An arginine on one of the target's helices was the most distinctive residue of this site, with acidic binder side chains around its charge and nonpolar ones lying against it. The target was holo-[acyl-carrier-protein] synthase from Microbacterium, and the binder was a helical minibinder of 79 residues. Nothing here was measured; every structure and every outcome was computed.

Target sequence: MIVGIGVDLVDIPRFERSLARTPRLLDRLFTPAEQTLKRHSLAARYAAKEALIKALGGSDGVHWTDIEVASEPSGRPVFALAGETAATVEARGITAVHLSLSHDGGLATAYVVAEAPDAPMDASGAGASAGAVAEASVDPTGGAR

Starting binder: SKKIRKELEKALAKAQGDEDEQQKALSKALDAAEELKAKHPHSHHAVAMLDKGADQVILEFWRGPGFDAALQSFIDNIP

Structure prediction before any mutation:
Amino acid sequence: MIVGIGVDLVDIPRFERSLARTPRLLDRLFTPAEQTLKRHSLAARYAAKEALIKALGGSDGVHWTDIEVASEPSGRPVFALAGETAATVEARGITAVHLSLSHDGGLATAYVVAEAPDAPMDASGAGASAGAVAEASVDPTGGAR
Amino acid sequence: SKKIRKELEKALAKAQGDEDEQQKALSKALDAAEELKAKHPHSHHAVAMLDKGADQVILEFWRGPGFDAALQSFIDNIP
Repeated sequence: MIVGIGVDLVDIPRFERSLARTPRLLDRLFTPAEQTLKRHSLAARYAAKEALIKALGGSDGVHWTDIEVASEPSGRPVFALAGETAATVEARGITAVHLSLSHDGGLATAYVVAEAPDAPMDASGAGASAGAVAEASVDPTGGAR
Repeated sequence: SKKIRKELEKALAKAQGDEDEQQKALSKALDAAEELKAKHPHSHHAVAMLDKGADQVILEFWRGPGFDAALQSFIDNIP
């Protein structure tokens, strides 16, 4: 089930100007890996981190540098969470955090959806396994590859 | 320290409604956080409180309406 949504919009030229005027923002907002990126890419990552904070309902137990926005091989952006922030997300029962980024016309936007599972079924179905073990051990007929 | 409080209170007073003055106040608050952490390097509580306050000032700088309150709270909690 969806337990949080966050959206953020960042003016890229304004963000780049602010980083130039306040260099300490780099170390406070971004991981070392992220700091190797171009400044317009950092604007999108800030939007992502802000959207995540909004999806979580606030910044309690959330730290900027625990949040890394990485890329899958496909180029799709994903969160890599660490430290207290990862623990906070887990403690809230969140099992999936979805991220989408876009930029156009000098704006970067981020959309975050946080999901928790529905009440999971108990794994105590072991009582049914006595009959199923005998049948489930049978070779599945899906030998086609 | 008292000098750091005075400088930040002056910056806060100038920052109302002016994005350029807010940016200057932000820069001063982050510099102050680093200076104050250097004065209390073995107090995990002081370091954590200064970092939390600084991060809240950053957050409210970008959001806008809460900047003055966040900066005032940072000043009030200077060790």

That arginine, target Arg28, formed salt bridges with binder Glu34, Asp51 and Asp55. The binder's helix 2 ran along the target from Arg14 to Arg28, while its helix 3 also reached target Phe15, Tyr46, Glu50, Ser59 and Trp64. Each variant carried one binder mutation and was compared with the current lead, initially the starting design.

## Variant 1: Ala54→Pro

Ala54, in binder helix 3, only grazed target Arg28. Proline was strongly disfavored by the calculation, and the variant could not be placed reliably on the target. Proline lacks the amide hydrogen needed within a helix, so it probably distorted helix 3.

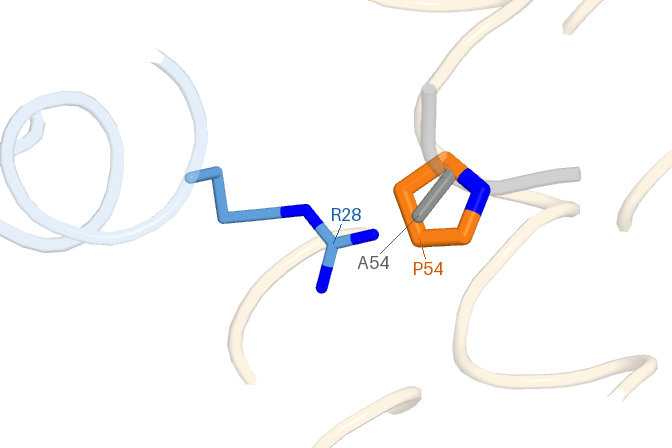
Ala54→Pro near target Arg28, with the variant laid onto the earlier pose, the old side chain in gray, the new one in orange and the target in blue. The close-ups each come from a single predicted structure, whose polar contacts are dashed; only those that persist from model to model count as bonds in the text.

## Variant 2: Ala54→Tyr

The same alanine beside target Arg28 became a large aromatic residue, and the variant ranked far worse. Tyr54 rested against Arg28 and some contacts appeared elsewhere, but binder Leu30 lost its packing with target Leu25 and Arg28, as did binder Glu34 with target Arg24. The ring may have made room for itself at the expense of helix 2.

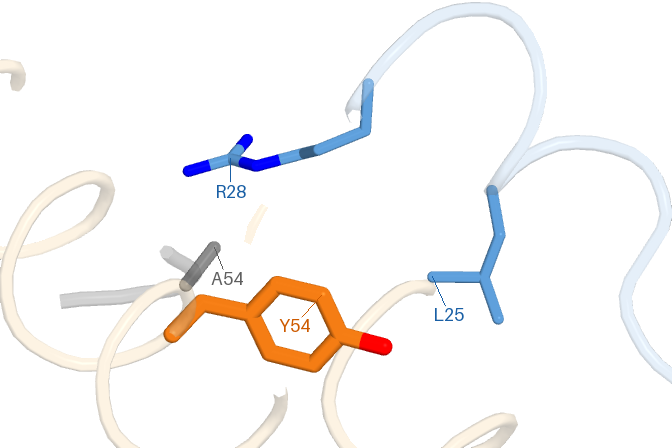
Ala54→Tyr with target Leu25 and Arg28.

## Variant 3: Leu59→Ile

Leu59 in helix 3 lay against target Trp64. With its isomer, predicted binding was much weaker. Ile59 still touched Trp64, but binder Asp55 no longer did, and the hydrogen bond from binder Ser27 to target Thr22 was among the other losses. Isoleucine branches next to the backbone, which suits helices less well and may have shifted the fit.

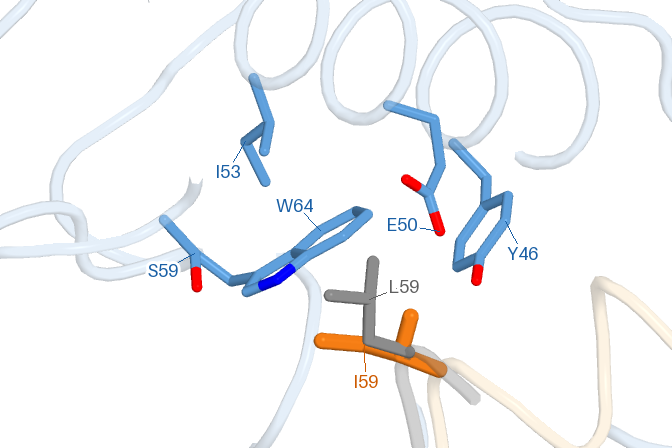
Leu59→Ile among target Tyr46, Glu50, Ile53, Ser59 and Trp64.

## Variant 4: Ala13→Lys

Ala13 sat in binder helix 1 and had no lasting contact with the target. The lysine variant ranked better and became the current lead, so Lys13 was carried forward. Lysine made no steady contact either, leaving the gain unexplained by the interface.

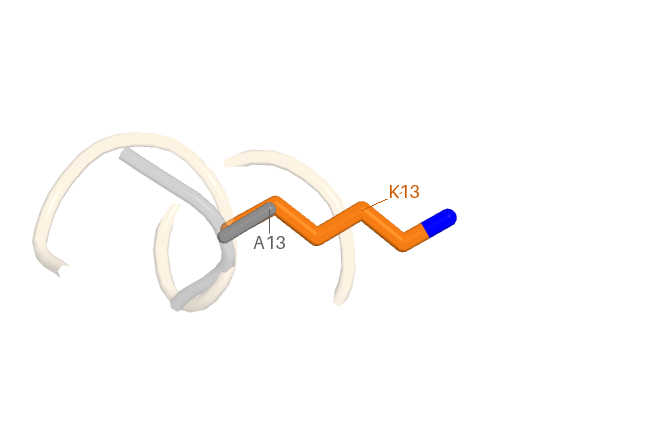
Ala13→Lys, with no target residue near enough to be drawn.

## Variant 5: Glu34→Arg

Glu34 in helix 2 leaned on target Arg24 and formed a salt bridge with target Arg28. Reversing its charge was disfavored by the calculation. Arg34 still touched Arg24, but now set positive charge beside positive charge, and the bridge was gone. Repulsion was a likely cause.

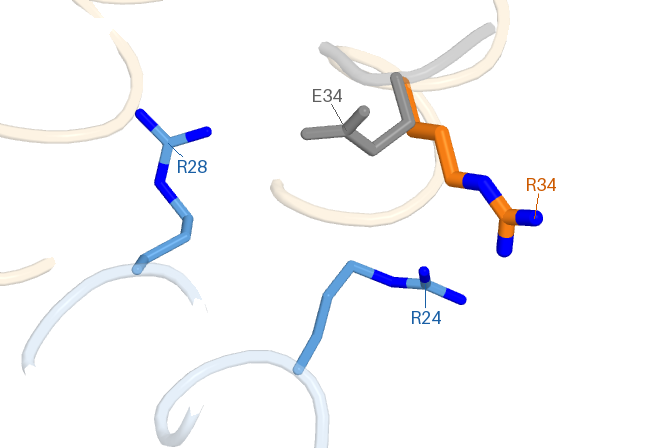
Glu34→Arg beside target Arg24 and Arg28.

## Variant 6: Trp62→Thr

Trp62 in helix 3 spread its rings across target Arg14, Phe15, Ser18 and Tyr46. With threonine, the modelled interface deteriorated sharply. Thr62 kept contact with Phe15 and Tyr46 and made hydrogen bonds to Tyr46 and, through its backbone, Arg14, while binder Gln23 lost its hold on target Ser18. The new polar contacts apparently could not replace a broad nonpolar surface.

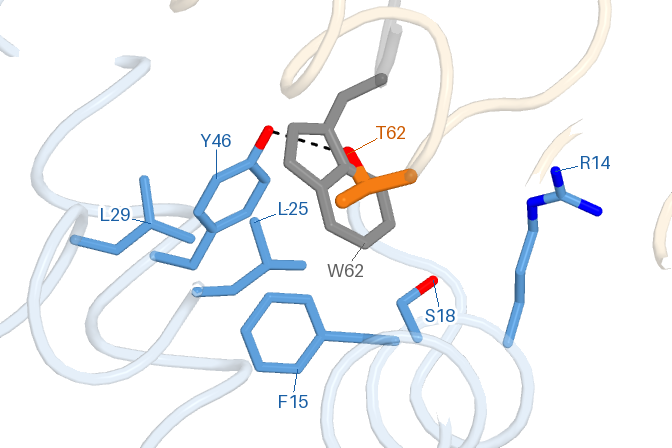
Trp62→Thr with target Arg14, Phe15, Ser18, Leu25, Leu29 and Tyr46.

## Variant 7: Glu19→Asp

Glu19 in helix 2 lay along target Arg14 and paired with its charge. The shorter acid was inferior by the score. Asp19 had no stable target contact, although that loss need not have been the cause, since aspartate is also a poorer helix former than glutamate.

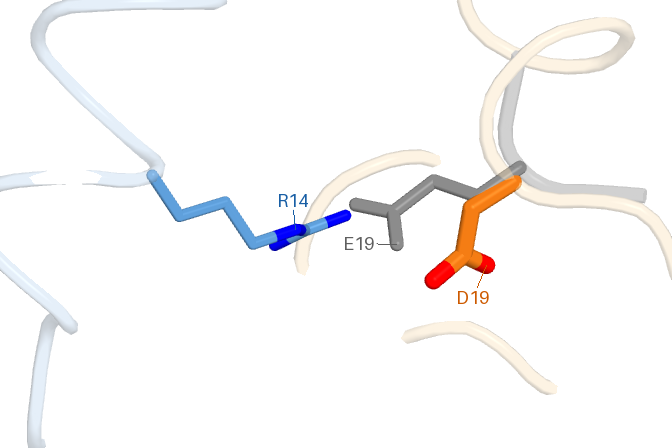
Glu19→Asp near target Arg14.

## Variant 8: Phe61→Leu

Phe61 in helix 3 made only glancing contact with target Arg14 and Ser18. The leucine variant ranked far worse. Leu61 gained a backbone hydrogen bond to Arg14, and binder Leu59 reached target Glu50, neither of which explained the drop. Perhaps the ring had supported the binder's own fold.

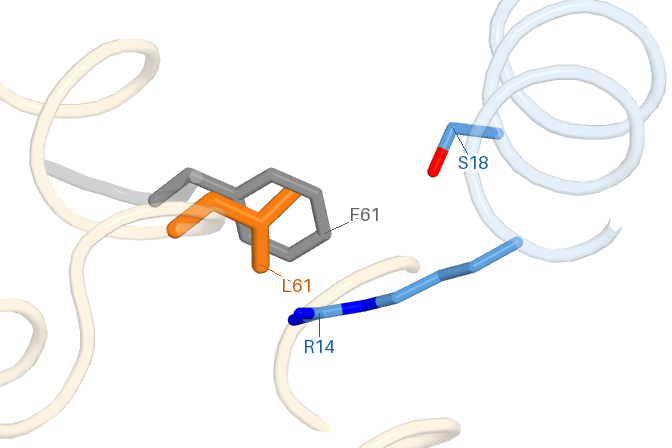
Phe61→Leu with target Arg14 and Ser18.

## Variant 9: Trp62→Ile

The tryptophan covering target Arg14, Phe15, Ser18 and Tyr46 was exchanged for a smaller, aliphatic residue. Predicted binding was weaker, though the loss was less severe than with threonine. Ile62 touched Phe15 and Tyr46 and made a backbone hydrogen bond to Arg14, and binder Gln23 again parted from target Ser18. Isoleucine probably offered suitable chemistry with too little reach.

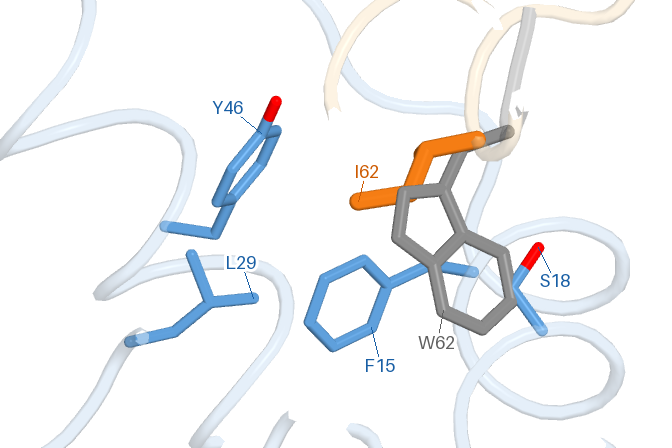
Trp62→Ile with target Phe15, Ser18, Leu29 and Tyr46, the old binder laid onto the new pose.

## Variant 10: Gln23→Thr

Gln23 in helix 2 hydrogen-bonded to target Thr22 and to both the backbone and side chain of target Ser18, while resting against Ser18 and Arg21. Threonine was far inferior by the score. Only the Arg21 contact survived, and binder Leu26 and Ser27 also lost touch with Thr22. Threonine was probably too short to sustain the network built around glutamine's amide.

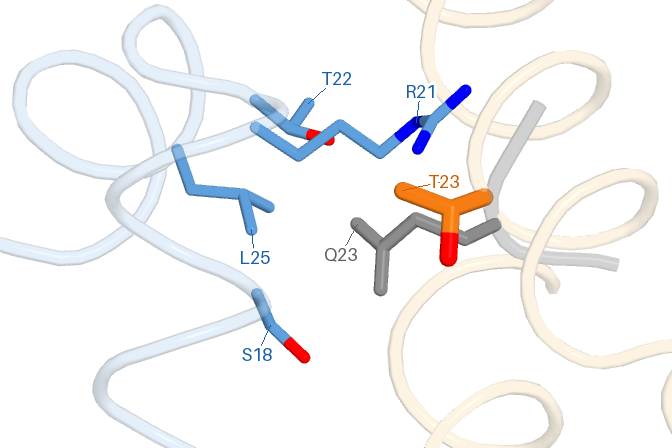
Gln23→Thr among target Ser18, Arg21, Thr22 and Leu25.

## Variant 11: Leu59→Met

The leucine against target Trp64 became a flexible, unbranched methionine. The variant ranked about the same, and the current lead kept leucine. Met59 reached target Ile53 and Ser59 as well as Trp64, with no net benefit. Taken with isoleucine, this suggested that the position accepted nonpolar side chains without a branch next to the backbone.

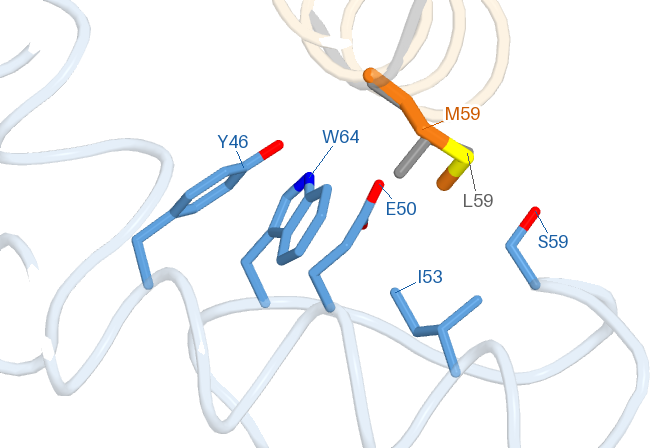
Leu59→Met with target Tyr46, Glu50, Ile53, Ser59 and Trp64.

## Variant 12: Glu19→Gln

This mutation kept the length of Glu19 but removed the charge that paired with target Arg14. Predicted binding was essentially unchanged, and glutamate stayed. Gln19, like Asp19, held no steady target contact, so the salt bridge appeared dispensable. Aspartate's penalty more likely came from its shortness or its poor fit to a helix.

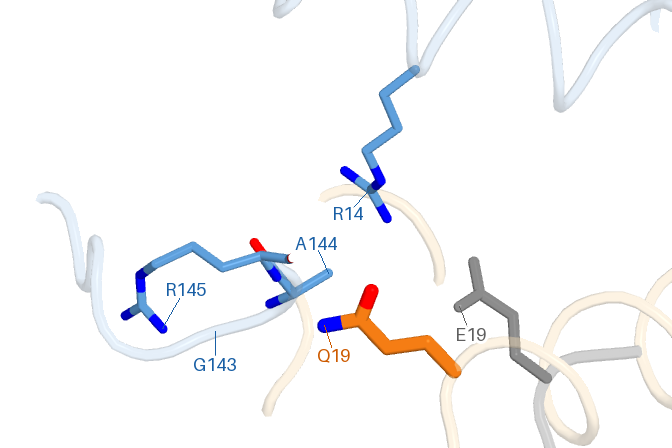
Glu19→Gln with target Arg14, Gly143, Ala144 and Arg145.

## Variant 13: Glu34→Ala

Glu34, which touched target Arg24 and bridged to target Arg28, was trimmed to a methyl group. The calculation favored neither version, and the current lead stood. Ala34 merely brushed Arg24 and made no bridge. The earlier arginine had therefore probably suffered from the charge or bulk it added, more than from the missing acid.

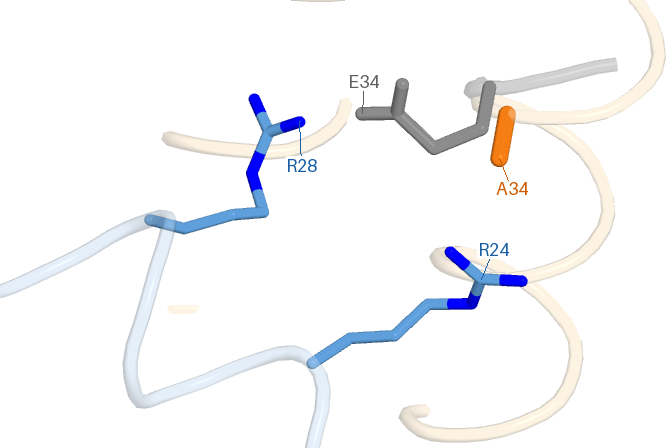
Glu34→Ala beside target Arg24 and Arg28.

## Variant 14: Gln56→Phe

Gln56 in helix 3 made a hydrogen bond to Ser59 in a target loop. With phenylalanine, the modelled interface deteriorated. The ring found no consistent partner on the target, so the mutation seemingly gave up a polar contact without gaining any packing.

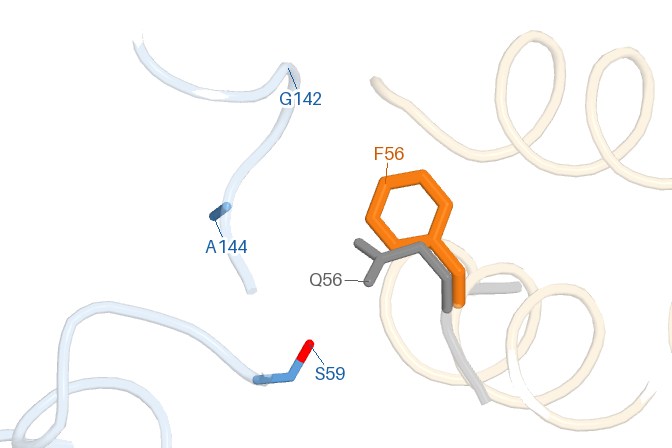
Gln56→Phe with target Ser59, Gly142 and Ala144.

## Variant 15: Asp51→Gln

Asp51 in helix 3 held target Arg28 through a salt bridge and a backbone hydrogen bond. The neutral replacement ranked worse. Gln51 retained only the backbone bond, which suggested that this acid mattered more to Arg28 than binder Glu34 did.

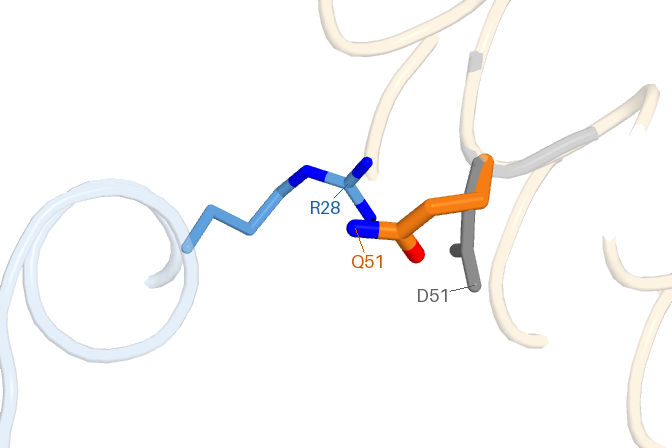
Asp51→Gln next to target Arg28.

## Variant 16: Trp62→Phe

The tryptophan lying across target Arg14, Phe15, Ser18 and Tyr46 was reduced to a single aromatic ring. This variant was favored by the calculation and became the current lead. Phe62 kept Phe15, Ser18 and Tyr46 and exchanged Arg14 for target Leu25. Binder Gln23 also kept the bonds to Ser18 that it had lost with threonine and isoleucine. The phenyl ring plausibly fitted the nonpolar patch more closely while remaining large enough to preserve the neighboring network.

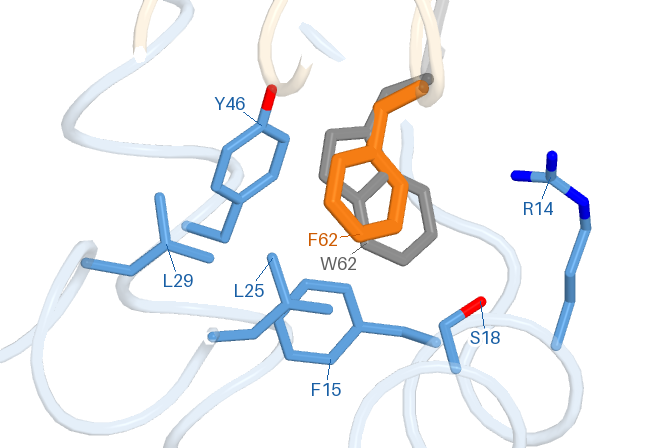
Trp62→Phe with target Arg14, Phe15, Ser18, Leu25, Leu29 and Tyr46.

## The resulting design

The best design overall combined Ala13→Lys and Trp62→Phe. It ranked far better than the start, and its interface was predicted with confidence.

Final binder: SKKIRKELEKALKKAQGDEDEQQKALSKALDAAEELKAKHPHSHHAVAMLDKGADQVILEFFRGPGFDAALQSFIDNIP

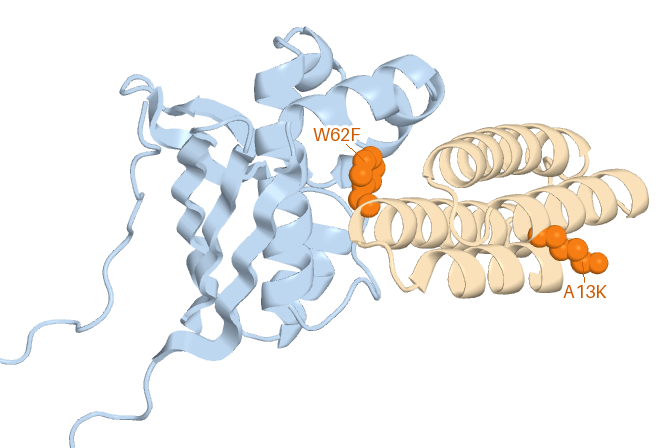
The whole final complex, with the target in pale blue, the binder in pale orange and the changed side chains, Lys13 and Phe62, as orange spheres.

## What the predictions favored

The predictions favored an aromatic residue at binder position 62, preferably phenylalanine, against target Phe15, Leu25 and Tyr46, together with glutamine at 23 to hydrogen-bond with target Ser18 and Thr22. They also favored an acid at 51 for target Arg28, a polar glutamine at 56 for target Ser59, and leucine or methionine at 59 against target Trp64. Binder Ala54, Phe61 and Lys13 were preferred despite little or no target contact, whereas the salt bridges from positions 19 and 34 appeared optional.

The changes to avoid in the binder, by these predictions, were proline or a bulky ring at 54, arginine at 34 beside the target's arginines, aspartate at 19, leucine at 61, phenylalanine at 56, and side chains branched next to the backbone at 23, 59 and 62.